# An antibody Fv against a mycobacterial sigma factor domain protein

The starting design is an antibody Fv that rests on its target mainly through the heavy chain. The target is an RNA polymerase sigma factor 70 region 4 type 2 domain-containing protein from Mycobacteriaceae, possibly just one domain of it. All structures and effects on binding described here are computed predictions, not laboratory measurements.

Target sequence: MSAFDDAALRYEAALRRLPDAHSLALRLRGAGVADEVICQYLQIEPEGLDSVLELARQKLDAELQKFPKP

Starting design: VH: QVQLQQSGAELMKPGASVKISCKATGYTFTSYLMEWVKQRPGHGLEWIGEIYPYSGRTNYNEKFKGKATFTADTSSNTAYMQLSSLTSEDSAVYYCARGFPGPYFTIDYWGQGTSVTVSS VL: DIKMTQSPSSMYASLGERVTITCKASQDISNYLSWFQQKPGKSPKTLIYRASNLEDGVPSRFSGSGSGQDYSLTISSLEYEDMGIYYCLQNRQSPYTFGSGTKLEIK

Structure prediction before any mutation:
């Protein structure tokens, strides 16, 4: 398994541990979906998107840190 | 603030080996890949490969297998690249850079570069 | 290996002009393309990832477009601080490969 594949699997496992709204936000942003469309899917005002994404990133990092050392 | 601080310039003789360090601060070292890139005047940029500090797994550009070796020290948040059997072709500026391993891989932050000069 | 053909290799443009730089991949890279700026004596700075996503802190005059094999970086109104060398990078498959660079100079 390559370095990228290893990193990508751990990232995906962490995403699946997030609340659905947070993981969806991160997946849509990563796919390059326009911010207004992301807001429509999340049912939030555009002014709130940056805060939701930042919280989602923080929760993702916390989940990544829960994996035991190999 | 994400920062990648590389070791200083190296003047080397042919046949020697050199080890370049890249110290990461401002983020979780084990959550990202570390990329290594070579830049020679007139040759642009070349991707050497990457390491995942979490597991120590690597991926090398075939062109650099046997030339470059990556390691990472998670206790000091420092990645290393060793270049072996140096020749004039290895004279370049070498960069470390942070790789985001998500569904859409990106390189987002770069070190300041380390100049390696191999003289005859 | 995926070959990236970047053009032009160098160009002159005036302040306020619209500038377009292109990269063509030897095969479909499905928007796995980044753009970098390198100012003299400095390390590269990431401008755009996944073909069209602007990196945080990058001025909005920069935009990326394209799909498949054909990609472009556009500066809508050239500023003096935009001088430097621009590189594309495909990260669709290993080994990741850069374009040869475009030197942008202000006349």
């Amino acid at each position: 398994m390559s370095a990228f594949d290893d990193a990508a699997l751990r990232y995906e496992a962490a995403l699946r541990r997030l609340p659905d709204a947070h993981s969806l936000a991160l997946r849509l942003r990563g796919a390059g979906v326009a911010d207004e469309v992301i807001c429509q899917y999340l049912q939030i005002e555009p002014e709130g998107l940056d805060s939701v994404l930042e919280l989602a990133r923080q929760k993702l990092d916390a989940e990544l840190q829960k994996f035991p050392k190999p | 603030q994400v920062q990648l601080q590389q070791s200083g310039a190296e003047l080397m003789k042919p046949g020697a080996s050199v080890k370049i360090s890249c110290k990461a601060t401002g983020y979780t070292f084990t959550s990202y890949l570390m990329e290594w890139v070579k830049q020679r005047p007139g040759h642009g940029l070349e991707w050497i490969g990457e390491i995942y500090p979490y597991s120590g797994r690597t991926n090398y550009n075939e062109k650099f297998k046997g030339k470059a070796t990556f390691t990472a020290d998670t206790s000091s948040n420092t990645a290393y690249m060793q270049l072996s059997s140096l020749t004039s072709e290895d004279s370049a500026v070498y960069y470390c850079a942070r790789g985001f391993p998500g569904p859409y891989f990106t390189i987002d932050y770069w070190g300041q570069g380390t100049s390696v000069t191999v003289s005859s | 290996d995926i070959k990236m053909t970047q053009s032009p290799s160098s160009m002159y443009a005036s302040l306020g002009e619209r500038v377009t730089i292109t990269c063509k991949a030897s095969q479909d890279i499905s928007n796995y393309l980044s753009w970098f700026q390198q100012k003299p004596g400095k390390s590269p700075k990431t401008l755009i990832y996944r073909a069209s996503n602007l990196e945080d802190g990058v001025p909005s005059r920069f935009s990326g477009s394209g799909s498949g094999q054909d990609y472009s970086l556009t500066i809508s109104s050239l500023e003096y601080e935009d001088m430097g060398i621009y590189y594309c990078l495909q990260n669709r498959q290993s080994p990741y490969t850069f374009g040869s660079g475009t030197k942008l100079e202000i006349k």

Numbering runs sequentially along each chain, without an antibody scheme. Heavy Leu33, Tyr52, Arg57 and much of CDR-H3 gather around the target's first helix, from Ala3 to Tyr11. Heavy Thr28, Ser31 and Tyr54 meet the target's last helix and tail, while light Arg50 hydrogen-bonds to the backbone of target Ala31. Each round edits the parent, the best design so far, and is compared with it.

## CDR-H3 and its surroundings

Round 1 makes heavy Glu50→Phe/Pro101→Phe, and predicted affinity decreases sharply. In the parent, heavy Glu50 grazes target Ala3 and Phe4, and heavy Pro101 rests against target Ala7. The variant has no reliable pose. Either new ring might crowd the helix, but their effects cannot be separated.

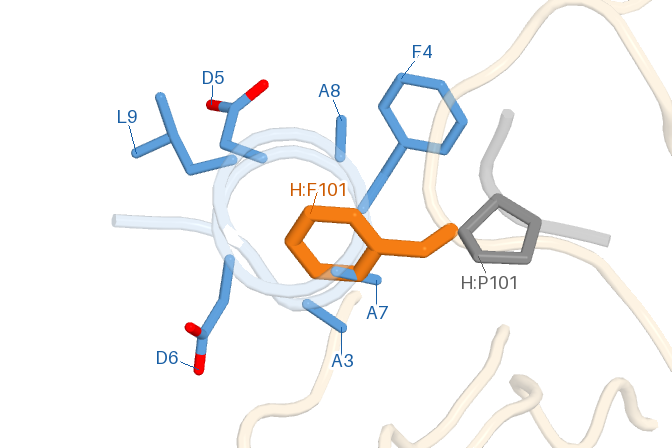
Heavy Pro101→Phe is overlaid on the parent's pose near target Phe4, Ala7 and Ala8, with the old side chain gray, the new one orange and target residues blue. Here and below, any dashes link polar atoms that lie close in one sampled model; the description keeps to bonds found in a majority of the models.

Round 2, heavy Tyr104→Thr/light Asn53→Ser, leaves predicted affinity about the same. Heavy Tyr104 packs against target Gly30, whereas threonine hydrogen-bonds to that residue's backbone. Light Asn53 skims target Arg29 and Gly32, and serine only the latter. One modest contact may be standing in for another, and the parent stays.

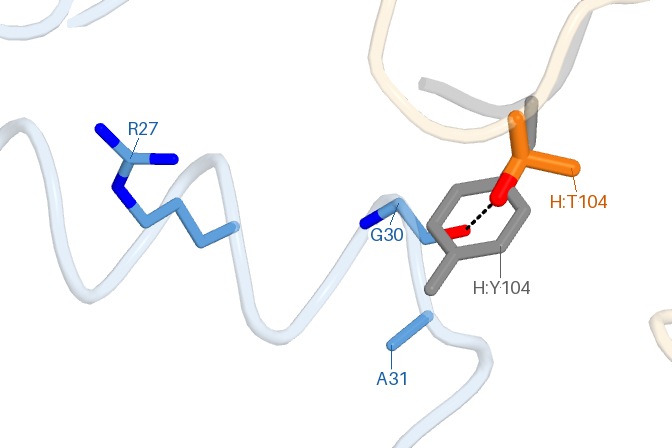
Heavy Tyr104→Thr is shown with target Arg27, Gly30 and Ala31.

With heavy Thr30→Asp/Pro101→Phe in round 3, the modelled interaction gets much weaker. The parent's heavy Thr30 backbone hydrogen-bonds to target Arg10, and heavy Pro101 lies on target Ala7; the variant cannot be placed with confidence. Suspicion falls on the phenylalanine shared with round 1, though neither round isolates it.

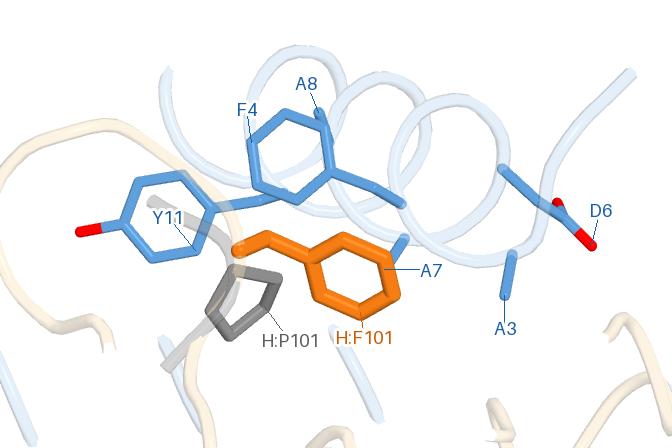
Heavy Pro101→Phe is overlaid on the parent's pose beside target Phe4, Ala7 and Tyr11.

Round 4 makes heavy Pro103→Val, and predicted affinity increases. Proline packs against target Tyr11, while valine hardly reaches it, so these contacts do not explain the gain. Releasing proline's backbone constraint may let the loop settle differently. This variant becomes the parent.

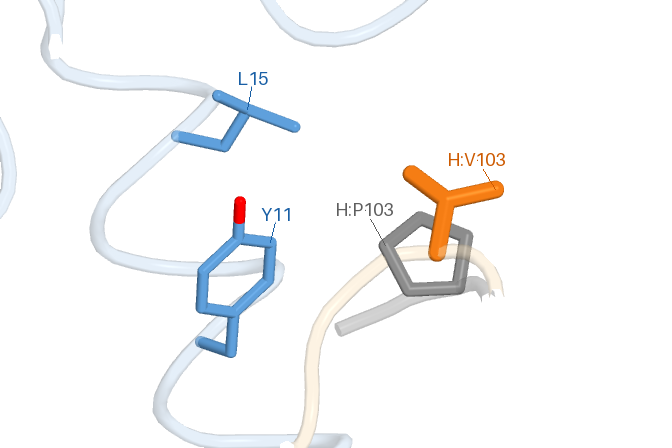
Heavy Pro103→Val is shown with target Tyr11 and Leu15.

## The target's amino terminus and the light-chain edge

In round 5, heavy Glu50→Phe/light Asn53→His, the modelled interface deteriorates severely. In the current parent, light Asn53 hydrogen-bonds to the backbone of target Gly30, and heavy Glu50 just reaches target Ala3 and Phe4. No dependable pose emerges. Both variants with heavy Phe50 fare badly, but each carries a second edit.

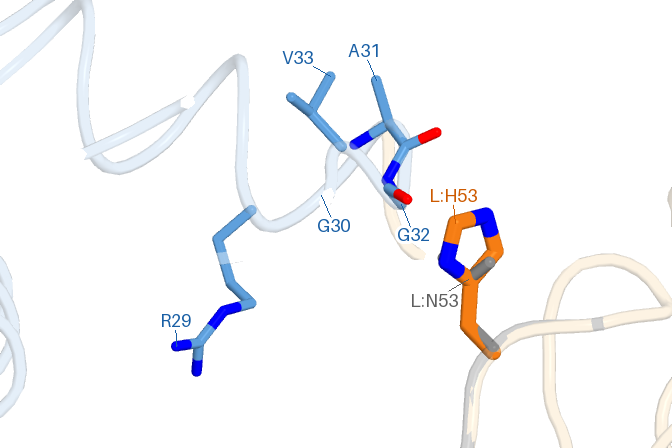
Light Asn53→His is overlaid on the parent's pose beside target Arg29 through Val33.

Round 6 brings heavy Leu33→Val/light Tyr96→Ser, and predicted affinity decreases greatly. Heavy Leu33 covers a nonpolar patch formed by target Ala3, Phe4 and Ala7, and light Tyr96 brushes that same Phe4. Shorter side chains may leave the patch poorly covered, although the variant's placement is too uncertain to show this.

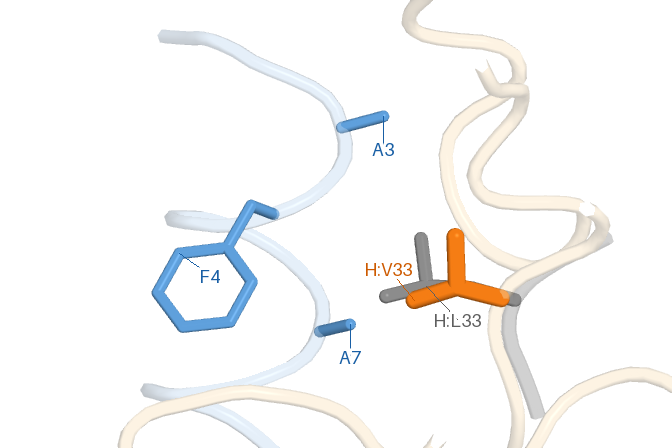
Heavy Leu33→Val is overlaid on the parent's pose against target Ala3, Phe4 and Ala7.

After heavy Arg57→Tyr/light Asn53→Phe in round 7, the modelled interaction gets far weaker. Heavy Arg57 lies along target Met1, Ala3 and Asp6, forming a salt bridge with the aspartate, while light Asn53 bonds to the target Gly30 backbone. Tyrosine lacks the charge and phenylalanine the hydrogen-bonding group, so either could explain why the variant finds no convincing pose.

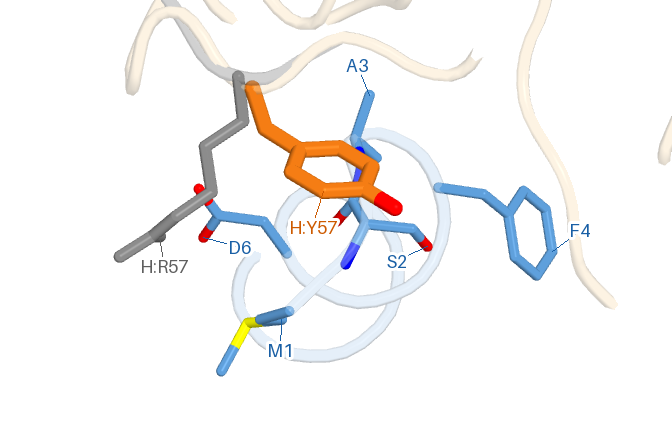
Heavy Arg57→Tyr is overlaid on the parent's pose near target Met1, Ala3 and Asp6.

Round 8 makes heavy Asn59→Tyr, and predicted affinity decreases steeply. Both side chains make only glancing contact with target Ser2 and Ala3, which leaves the loss unexplained. Even a position with little direct contact can be sensitive.

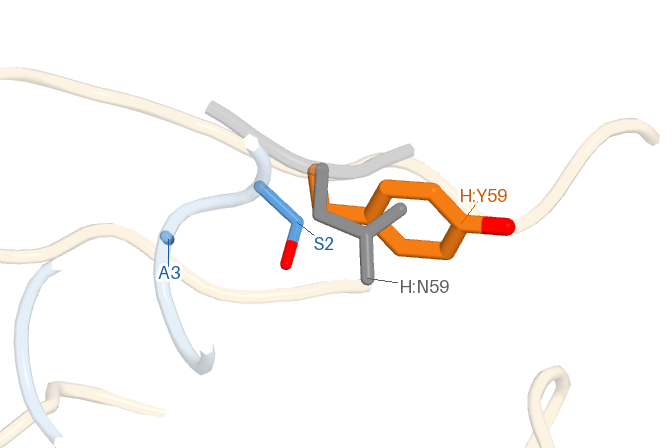
Heavy Asn59→Tyr is shown with target Ser2 and Ala3.

Round 9 combines heavy Leu33→Glu/light Asn53→His, and the modelled interface deteriorates badly. The edits replace both the leucine on target Ala3, Phe4 and Ala7 and the asparagine bonded to target Gly30, and no trustworthy pose results. Burying a carboxylate on a nonpolar patch is probably costly, but the histidine, also present in round 5, may contribute. The round 4 design remains the parent.

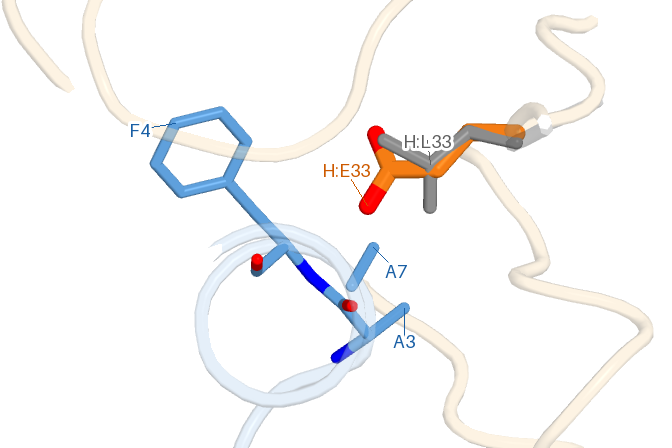
Heavy Leu33→Glu is overlaid on the parent's pose beside target Ala3, Phe4 and Ala7.

## The target's last helix and tail

With heavy Thr28→Asn/Ser31→Asn in round 10, the modelled interaction gets stronger. Both old residues hydrogen-bond to target Asp61. Heavy Asn28 gives up that bond but keeps the packing against target Gln65. Heavy Asn31 bonds to target Arg10, Gln65 and the Asp61 backbone, and leans on target Leu64. Elsewhere, heavy Thr30 gains a hydrogen bond to target Gln65, and light Arg50 packs against target Ala31 and regains the bond to its backbone.

An amide reaches farther than serine's hydroxyl and has separate donor and acceptor groups, which plausibly suits a site between two target helices. Neither edit is tested alone, and both are carried forward.

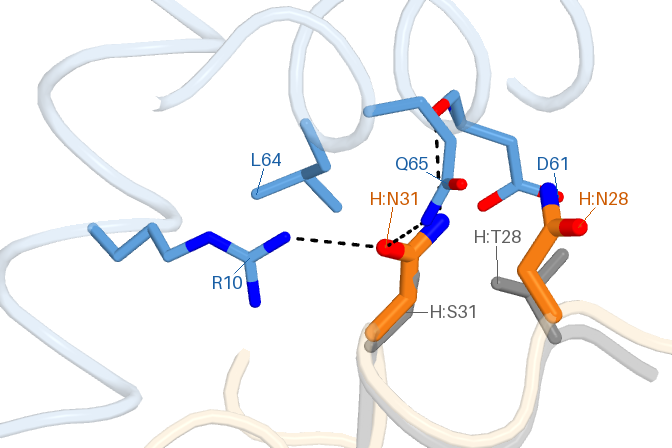
Heavy Thr28→Asn/Ser31→Asn is shown with target Arg10, Asp61, Leu64 and Gln65.

Round 11 makes heavy Tyr54→Ile, and predicted affinity decreases markedly. The tyrosine nestles against target Arg10, Phe67 and Pro70 and hydrogen-bonds to the backbone of target Pro68. Isoleucine offers neither a flat ring nor a hydroxyl, a likely reason that the variant cannot be reliably positioned.

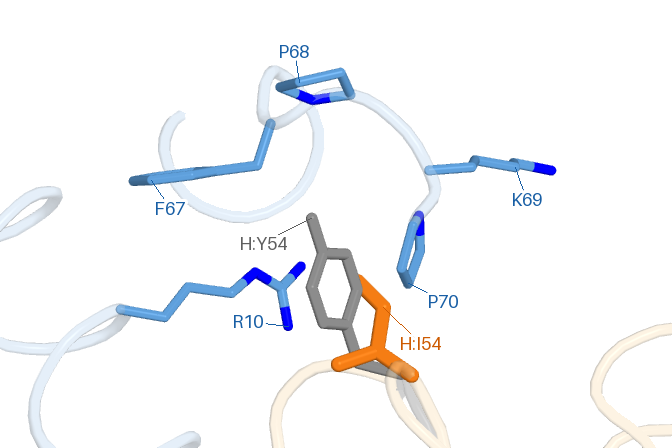
Heavy Tyr54→Ile is overlaid on the parent's pose among target Arg10, Phe67, Pro68 and Pro70.

## Around target Tyr11

In round 12, heavy Gly102→Leu/Val103→Pro, the modelled interface improves. Heavy Gly102 scarcely meets target Tyr11, whereas leucine packs against target Ala8 and Tyr11. Heavy Val103 by now rests on target Arg27, and the restored proline reaches target Leu15 and Leu26 as well. Heavy Asn31 adds a backbone hydrogen bond to target Tyr11 and packing with target Gln65, and heavy Tyr32 gains a bond to target Arg57.

In exchange, heavy Arg57 leaves target Ala3, heavy Pro101 leaves target Ala7, and light Arg50 loses its bond to target Ala31. Broader nonpolar burial probably outweighs these losses. Since valine outperforms proline in round 4, the better residue at heavy position 103 may depend on its neighbour. Both edits enter the parent.

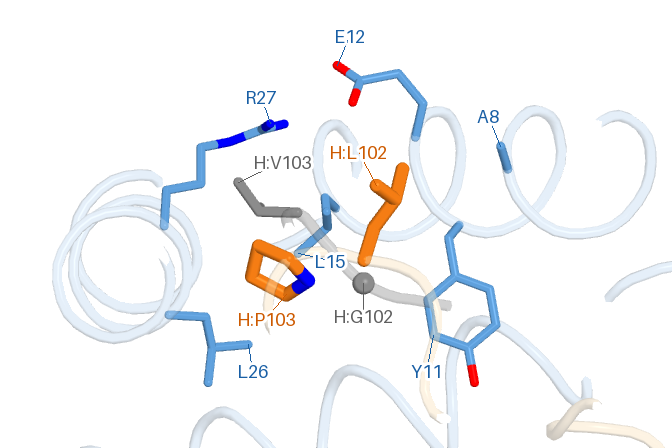
Heavy Gly102→Leu/Val103→Pro is shown with target Ala8, Tyr11, Leu15, Leu26 and Arg27.

Round 13 makes heavy Pro101→Tyr, and the modelled interaction gets much weaker. Tyrosine keeps proline's contacts with target Phe4 and Tyr11 and adds target Ala8. Heavy Asn31 also gains a bond to target Asp61, and heavy Arg57 returns to target Ala3. However, hydrogen bonds vanish between heavy Tyr32 and target Arg57 and between the backbones of heavy Thr58 and target Ala3, and heavy Phe100 comes off target Tyr11. An aromatic ring in place of this proline seems to disturb the wider fit, consistent with rounds 1 and 3.

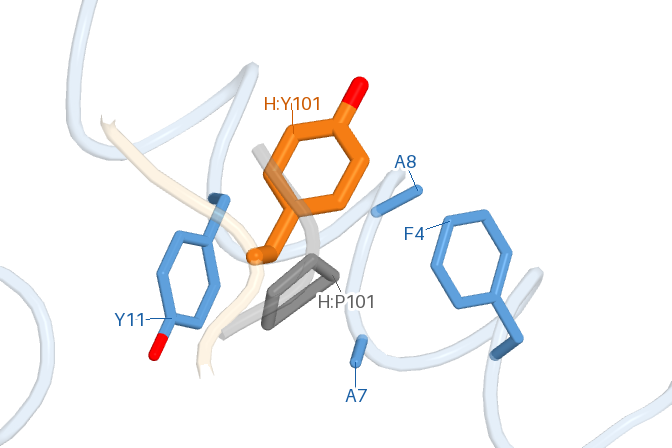
Heavy Pro101→Tyr is shown with target Phe4, Ala7, Ala8 and Tyr11.

Following heavy Tyr32→Gly in round 14, predicted affinity decreases sharply. The tyrosine hydrogen-bonds to target Arg57 and Asp61, and the variant has no well-defined pose. Glycine removes the side chain and frees the backbone, so the cost may include a looser CDR-H1 as well as lost bonds.

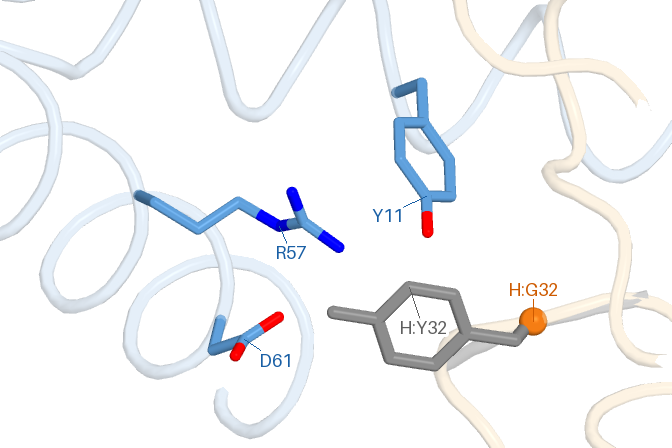
Heavy Tyr32→Gly is overlaid on the parent's pose near target Tyr11, Arg57 and Asp61.

Round 15 pairs heavy Asn31→Asp/Tyr54→His, and the modelled interface deteriorates greatly. In the parent, heavy Asn31 engages target Tyr11, Asp61, Leu64 and Gln65, while heavy Tyr54 holds target Arg10 and the tail. Aspartate may be repelled by target Asp61, and histidine may fall short of the target Pro68 backbone. With two edits and no secure pose, both ideas remain inferences.

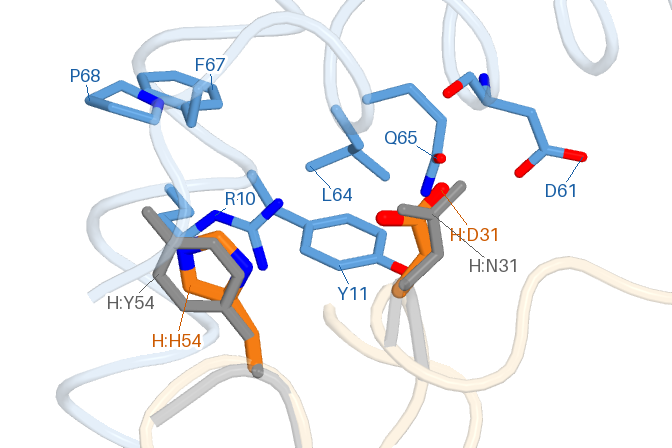
Heavy Asn31→Asp/Tyr54→His is overlaid on the parent's pose with target Arg10, Asp61, Gln65 and Pro68.

## Around target Phe4

Round 16, light Tyr96→Phe, leaves the modelled interaction essentially unchanged. Tyrosine only brushes target Phe4, and phenylalanine makes no consistent contact with the target. The hydroxyl appears dispensable, but the edit is not carried forward.

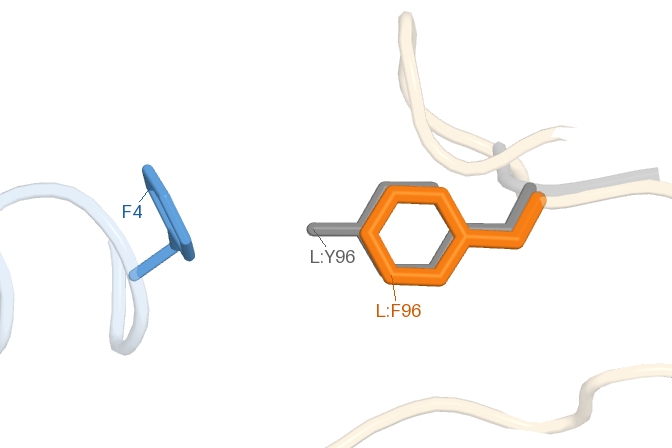
Light Tyr96→Phe is shown with target Phe4.

Round 17 makes heavy Leu33→Gln, and predicted affinity decreases drastically. Leucine's fit against target Ala3, Phe4 and Ala7 gives way to an uncertain pose. This single edit shows that the position matters in itself. Together with the valine and glutamate variants, it suggests that the patch needs both leucine's reach and its nonpolar surface.

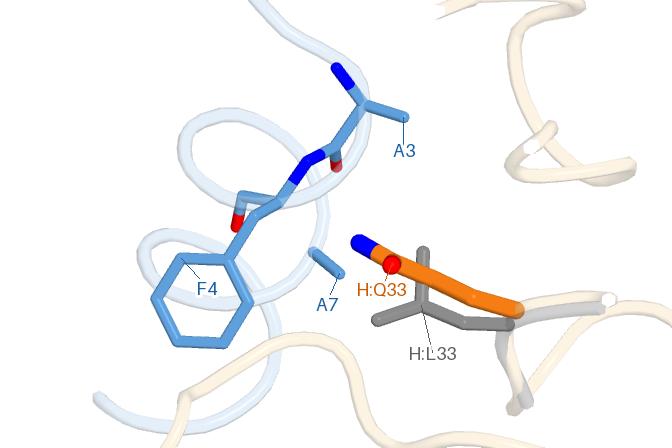
Heavy Leu33→Gln is overlaid on the parent's pose against target Ala3, Phe4 and Ala7.

## The whole interface

The best design comes from round 12, and its predicted affinity is far higher than that of the starting design. Its net edits are heavy Thr28→Asn/Ser31→Asn/Gly102→Leu, with heavy position 103 back at proline, and its interface is modelled with confidence.

Final design: VH: QVQLQQSGAELMKPGASVKISCKATGYNFTNYLMEWVKQRPGHGLEWIGEIYPYSGRTNYNEKFKGKATFTADTSSNTAYMQLSSLTSEDSAVYYCARGFPLPYFTIDYWGQGTSVTVSS VL: DIKMTQSPSSMYASLGERVTITCKASQDISNYLSWFQQKPGKSPKTLIYRASNLEDGVPSRFSGSGSGQDYSLTISSLEYEDMGIYYCLQNRQSPYTFGSGTKLEIK

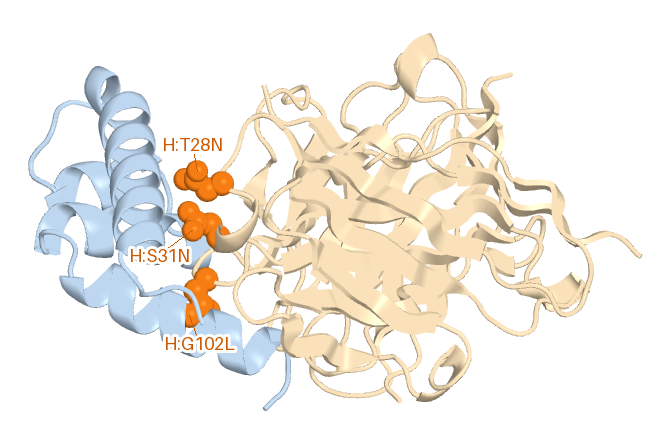
The final complex is shown with the target pale blue, the binder pale orange and the side chains that differ from the start as orange spheres.

The predictions favor nonpolar side chains of well-matched size along the target's first helix. Heavy Leu33 covers target Ala3, Phe4 and Ala7, compact heavy Pro101 meets target Phe4 and Tyr11, and heavy Leu102 and Pro103 extend the packing to target Ala8, Leu15 and Leu26. Heavy Tyr52 lies along the same helix, and positively charged heavy Arg57 pairs with target Asp6.

At the target's last helix and tail, they favor neutral hydrogen-bonding groups: an amide at heavy position 31, introduced together with heavy Asn28, and tyrosines at heavy positions 32 and 54. There appears to be some latitude at heavy position 104 and, for mild changes, at light positions 53 and 96.

The predictions argue most directly against a polar residue at heavy position 33, an aromatic ring at heavy 59 or 101, and loss of the tyrosine at heavy 32 or 54. On the weaker evidence of paired edits, they also discourage shortening heavy Leu33, placing phenylalanine at heavy 50 or an acid at heavy 31, and removing the charge of heavy Arg57.